The target was an ABM domain-containing protein.

Target sequence: MTSGFALVARFELRDEAGADAFDALVEQMLADVKVHEPGALAYIVHTVPDEPLTRIFYELYEDQAAFDRHQEQPHAQYFLTESEQHTCSLHVTFLRPDAGKTRW

Starting minibinder sequence: NEEEEEEELEEMLEYYMENPDDANAFAEFRRRVRRLPRTEKVRELFRRGIFFRIRVALREFEAQ

Structure prediction before any mutation:
Amino acid sequence: MTSGFALVARFELRDEAGADAFDALVEQMLADVKVHEPGALAYIVHTVPDEPLTRIFYELYEDQAAFDRHQEQPHAQYFLTESEQHTCSLHVTFLRPDAGKTRW
Amino acid sequence: NEEEEEEELEEMLEYYMENPDDANAFAEFRRRVRRLPRTEKVRELFRRGIFFRIRVALREFEAQ
């Protein structure tokens, strides 16, 4: 039985220059997540083969309260606000962890 | 003018927040954000909009 709170966020980006700018914002945000959010158990940004303008985020938090705190962080708010100009669409799917193995 | 455009954007946000199931409401709000200068007010309104959208989706998820 797995506890936790998870989501997948799929970003479609406007163009390659925008994707580079988006990736720079991701780097800044991840640095802050690593330092300030021990409740973020996994925060993994994926590229997708043959889809150069797609980024998929997998996020696992110890509970929903940890996710709520992430949303309130200045670095998370800055990321969403500043990345919008580079983004065509964002789709979020929330998940209930059911079963799995983690080794990162 | 800029003040009128920002006031209209805020009205679009309020409409979306009152009608979260209207898929066109958020899309139109977001499209307008893209057409406006990225002033501090426009950034704040967008932040409120995206936060609200995420909270609606979360509330729907919790109800399942």

Nothing was measured at the bench; all structures and effects on binding are computed predictions.

The first variant combined R30V and F61L. In the starting design, the initial baseline, binder R30 formed a salt bridge with target E84 and hydrogen bonds to the backbone of T87 and C88, while binder F61 lay against target F5, F94, L95 and R96. Together the edits produced a large predicted loss in binding. The variant could not be placed reliably, and neither edit could be singled out.

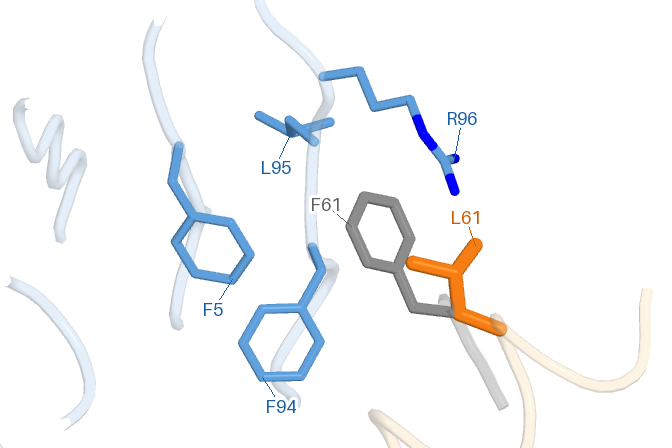
F61L overlaid on the earlier pose, with the old side chain gray, the new one orange, and target F5, F94, L95 and R96 blue. The close-ups each come from a single predicted structure, whose polar contacts are dashed; a bond that most other predictions lack is treated as absent in the text.

R47N shortened a helix 3 residue that rested on target Q77. With this edit, the complex was expected to be about as stable as before. N47 hydrogen-bonded to target T81, perhaps an even trade, and R47 was retained.

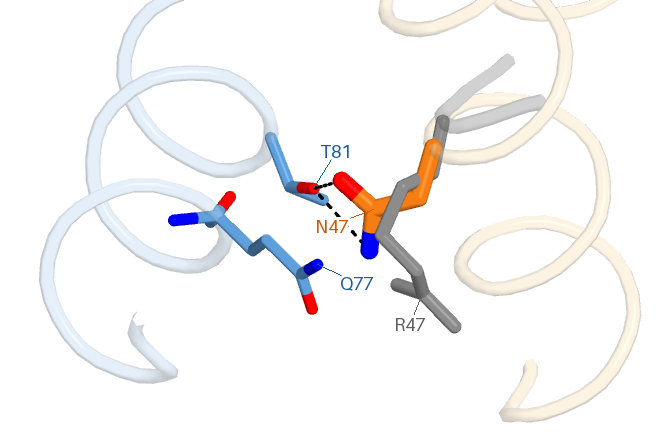
R47N with target Q77 and T81.

R30T and F51Q replaced the helix 2 arginine paired with target E84 and a helix 3 ring touching target Q71. The modelled interaction suffered. No dependable pose emerged, and either lost charge or lost packing could have been responsible.

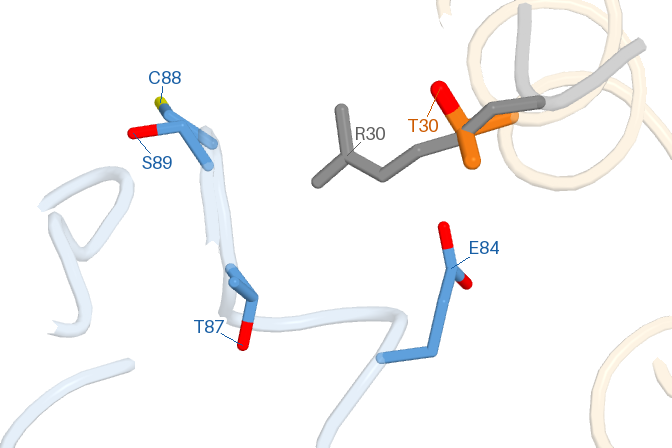
R30T with target E84, T87, C88 and S89.

R43E reversed a helix 3 charge that lay against target T81 and paired with E82. Predicted binding went down. The new pose was uncertain, but repulsion from target E82 was a plausible cause.

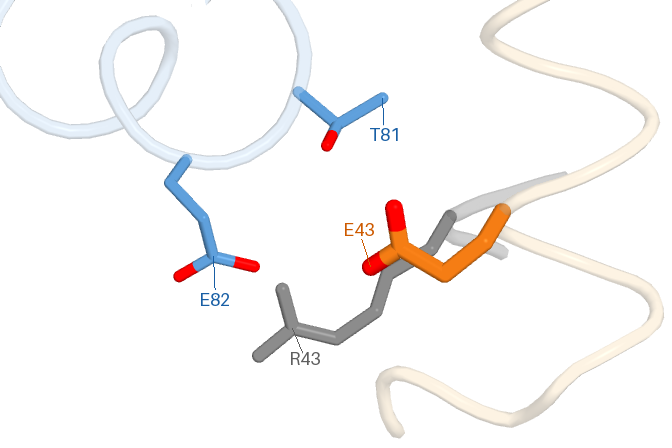
R43E with target T81 and E82.

F61I removed the helix 3 ring from target F5, F94, L95 and R96. This variant was predicted to bind far less avidly than the baseline. Its contacts were unresolved; a smaller, branched side chain probably could not cover this partly aromatic surface.

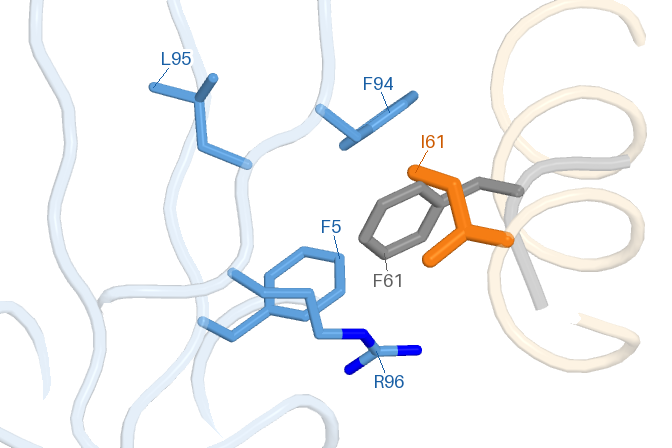
F61I with target F5, F94, L95 and R96.

L58F enlarged a helix 3 leucine nestled among target F5, Q64, F67 and F94. Versus the baseline, it was computed to bind worse. No reliable placement was found, possibly because the rigid ring crowded the site.

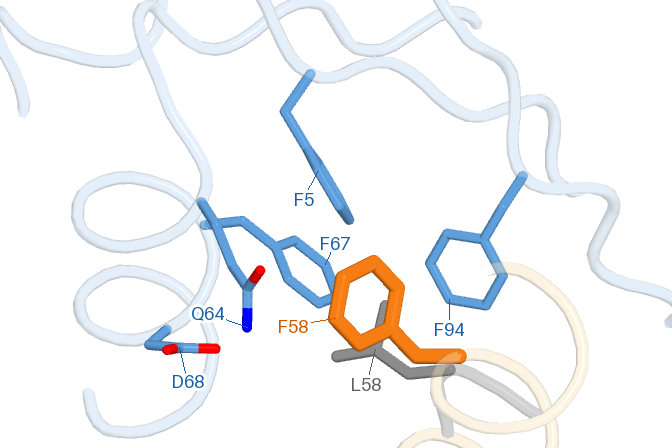
L58F with target F5, Q64, F67 and F94.

I54L and L58D altered an isoleucine that grazed target F67, Q71, L80 and F94, together with the leucine among the target phenylalanines. The pair produced a large loss in predicted binding. The pose was undetermined. Burying a short carboxylate among aromatic rings would be costly, although the edits were not separated.

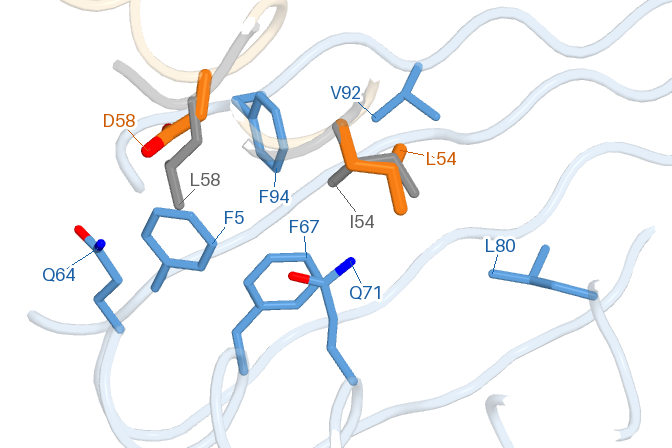
I54L and L58D overlaid on the earlier pose, with target F5, F67, Q71, L80 and F94.

I50P changed a helix 3 residue with no persistent target contact. With proline there, the complex was expected to be much less stable. No trustworthy pose resulted. Proline lacks a backbone amide hydrogen and probably disrupted the helix carrying most of the interface.

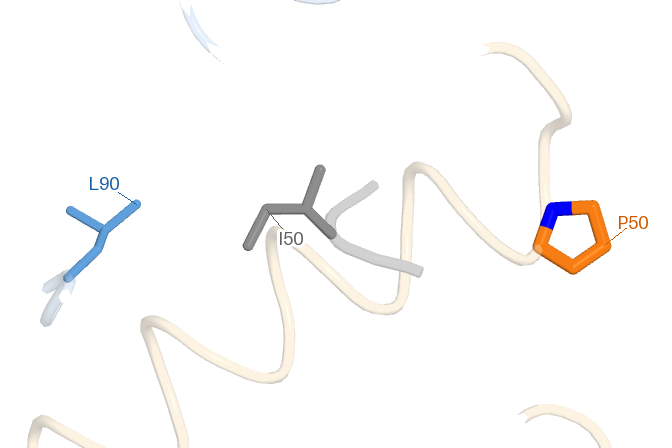
I50P overlaid on the earlier pose, with target L90.

F61Y added a hydroxyl to the ring lying on target F5, F94, L95 and R96. The predicted interaction suffered, though less than with isoleucine. The geometry was uncertain, but the comparison suggested that this site preferred an aromatic ring without a polar tip.

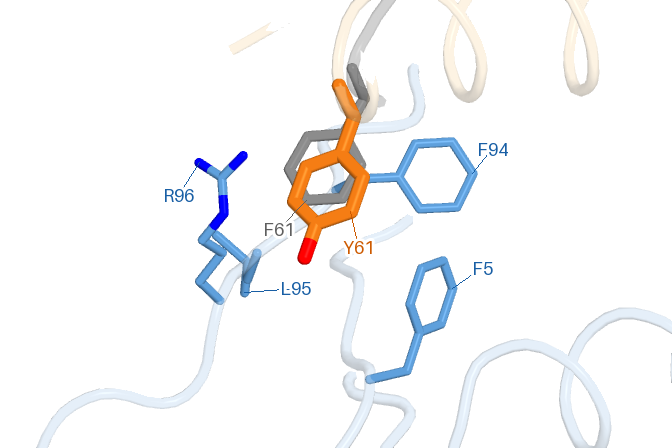
F61Y with target F5, F94, L95 and R96.

E62Y replaced a glutamate near the end of helix 3 that hydrogen-bonded to target Q64. Modelled binding went down. Without a settled pose the cause was unclear, although the bulky ring may have fitted poorly.

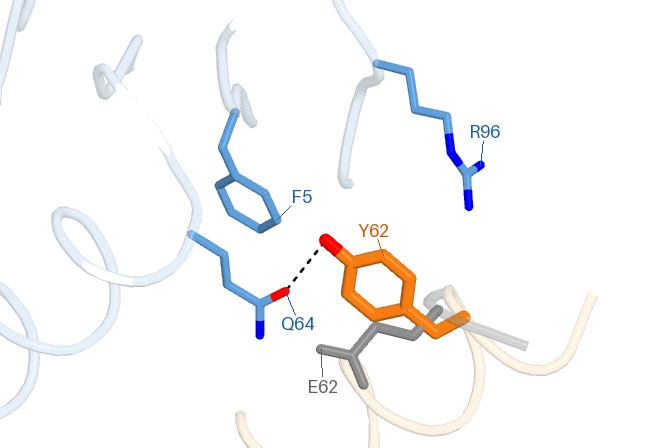
E62Y with target F5, Q64 and R96.

R38K and E62K were introduced together. Binder R38, in a loop, bonded to the backbone of target T81 and paired with E84, while binder E62 bonded to target Q64. The variant was predicted to bind about as well as the baseline and was not adopted. K38 made no lasting contact, whereas K62 kept the bond to Q64, suggesting that position 62 did not need a negative charge.

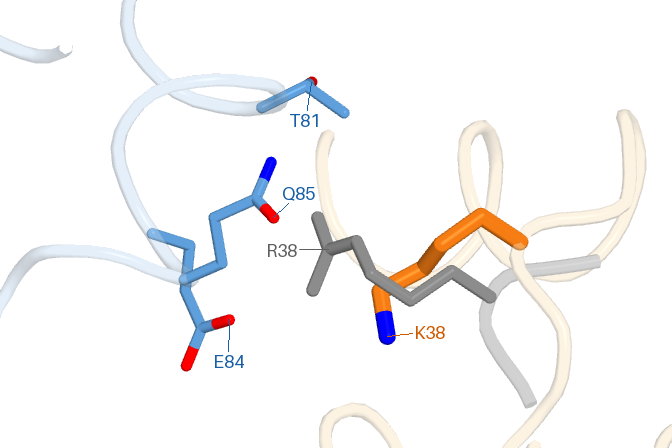
R38K with target T81, E84 and Q85.

F46Y added a hydroxyl to a helix 3 ring resting on target T81 and E84. It was computed to bind far better than the baseline, which it replaced. Y46 kept the same partners. Binder R30 gained a hydrogen bond to the target E84 backbone as binder R34 lost one, and binder R38 now touched target Q85. Tyrosine may have suited these polar surroundings, but the contacts did not explain so large a gain.

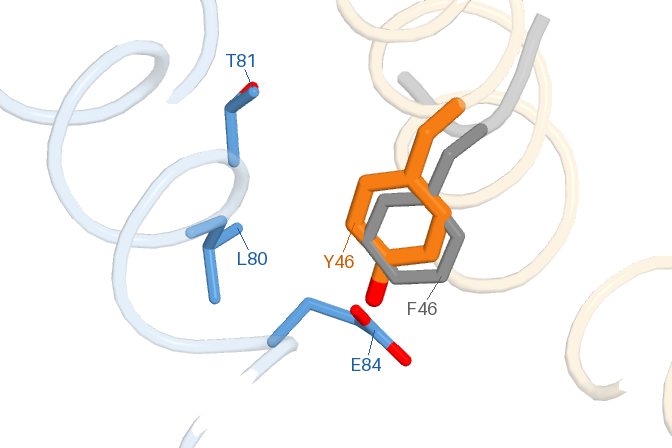
F46Y with target L80, T81 and E84.

L58K put a long, charged side chain where leucine met target F5, Q64, F67 and F94. Introduced into the Y46 baseline, it produced a large predicted loss in binding. K58 still lay against the phenylalanines, hydrogen-bonded to Q64 and formed a salt bridge with target D68, while binder R55 lost its links to target D68 and Q71. The lysine may have competed with R55 for D68.

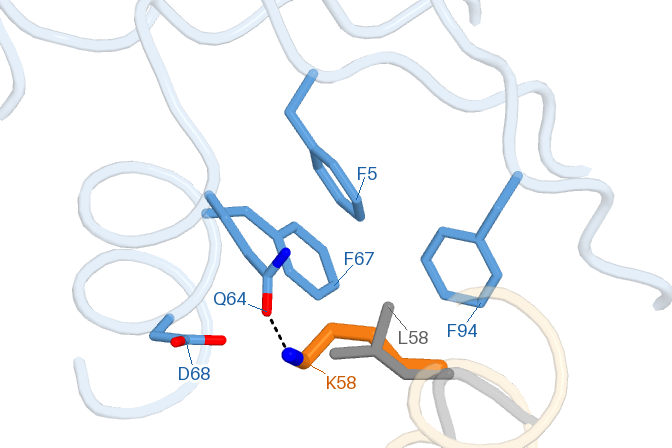
L58K with target F5, Q64, F67, D68 and F94.

F51L exchanged the ring touching target Q71 for a smaller aliphatic side chain. The resulting complex was expected to be more stable, and the edit joined the baseline. L51 rested on target Q77 instead, and binder R55 lost its links to target D68 and Q71. Leucine perhaps let the helix seat well enough to outweigh that loss.

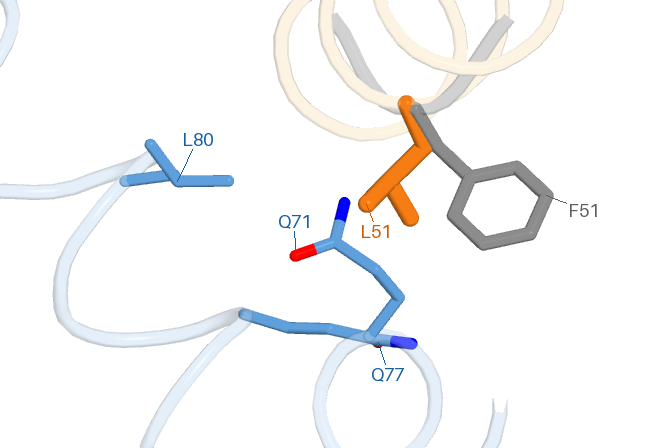
F51L with target Q71, Q77 and L80.

L58K was then made in the baseline carrying Y46 and L51, where L58 still contacted target F5, Q64, F67 and F94. The predicted interaction was essentially unaffected, and leucine stayed. K58 again lay along the phenylalanines and bonded to target Q64 and D68. With binder R55 already disengaged, there was presumably nothing for the lysine to displace.

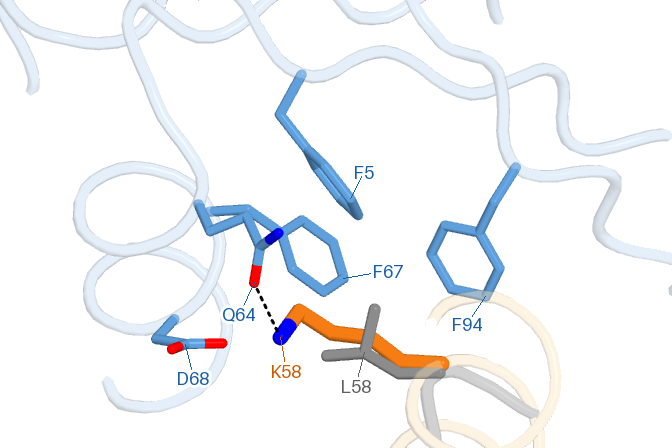
L58K with target F5, Q64, F67, D68 and F94.

L58K was next paired with E62L, changing both the leucine on the target's aromatic patch and the glutamate bonded to target Q64. Predicted binding went up, and both edits were carried forward. K58 made the same contacts as before, and L62 only brushed target F5 and Q64. Because L58K alone had been neutral in this baseline, the gain pointed to E62L, at least alongside K58, though such light contacts did not explain it.

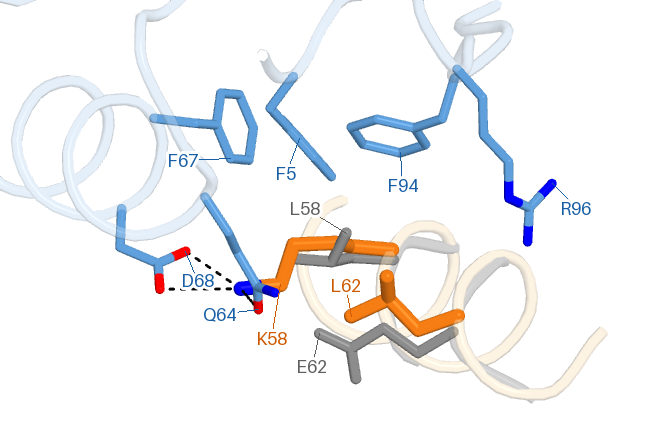
L58K and E62L with target F5, Q64, F67, D68 and F94.

R30K kept the charge of an arginine that paired with target E84 and hydrogen-bonded to the backbone of E84, T87 and C88. The variant was expected to bind less avidly than the baseline. K30 merely skimmed those residues and target S89, and binder R43 lost its packing against target E82. Charge alone seemed insufficient, probably because lysine cannot span several backbone carbonyls as a guanidinium group can.

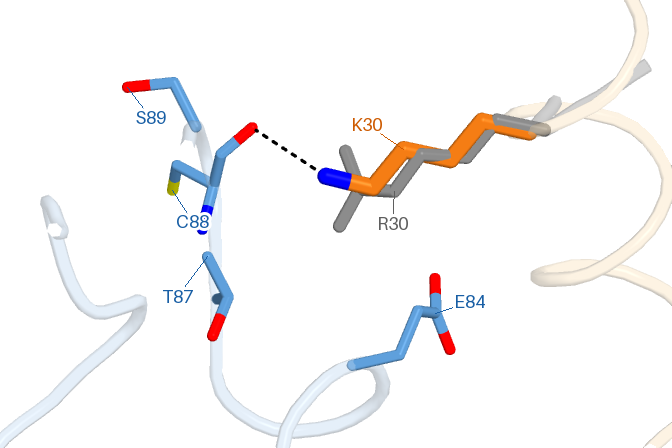
R30K with target E84, T87, C88 and S89.

M17E and R38K changed a helix 1 methionine with no regular target contact and the loop arginine that engaged target T81, E84 and Q85. Versus the baseline, the pair was modelled to bind worse. K38 scarcely reached E84, although binder R53 gained a hydrogen bond to the backbone of target L90. The lost arginine contacts may have mattered, but R38K had been tolerated alongside E62K, so M17E could also have been responsible.

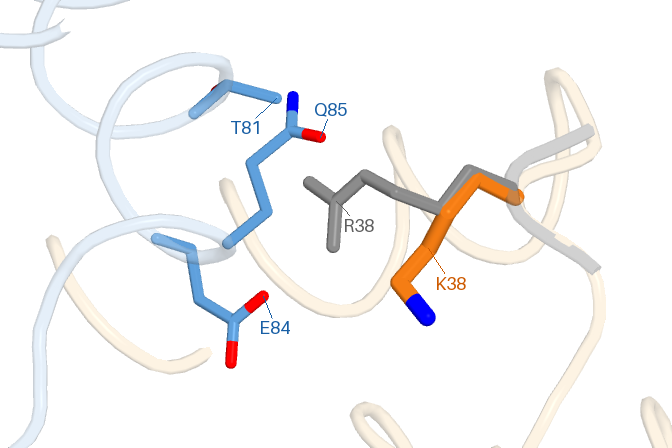
R38K with target T81, E84 and Q85.

The best design overall carried F46Y, F51L, L58K and E62L. It was predicted to bind far better than the starting design, with a confidently modelled interface.

Final sequence: NEEEEEEELEEMLEYYMENPDDANAFAEFRRRVRRLPRTEKVRELYRRGILFRIRVAKREFLAQ

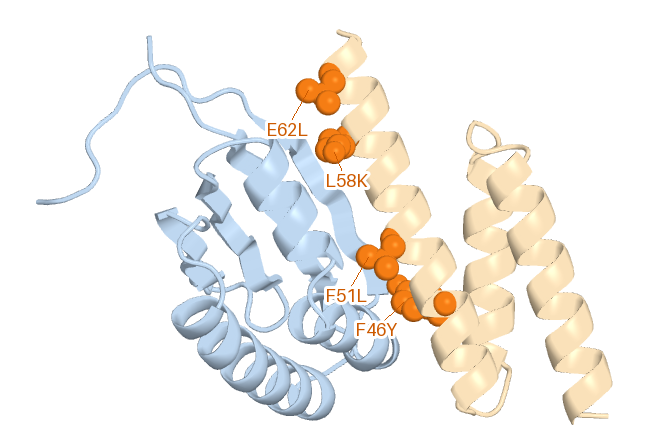
The final complex, with the target pale blue, the binder pale orange and the side chains that differ from the start as orange spheres.

Overall, the predictions favored a binder that engaged two kinds of surface. Around target T81, E82, E84 and the adjoining backbone, binder arginines 30, 34, 38 and 43 supplied salt bridges and hydrogen bonds. The evidence was clearest for arginine over lysine at 30 and against an acid at 43. Nearby, tyrosine was strongly favored over phenylalanine at binder position 46, leucine was preferred to phenylalanine at 51, and 47 accepted arginine or asparagine.

On the aromatic patch of target F5, F67 and F94, the predictions favored phenylalanine at binder position 61 and an aliphatic stretch at 58. Lysine could supply that stretch while reaching target D68, but it was tolerated only once L51 was present and was part of a gain only with L62. The predictions argued against isoleucine or tyrosine at 61, the aromatic replacements tried at 58 and 62, proline within helix 3 and, less certainly, aspartate at 58.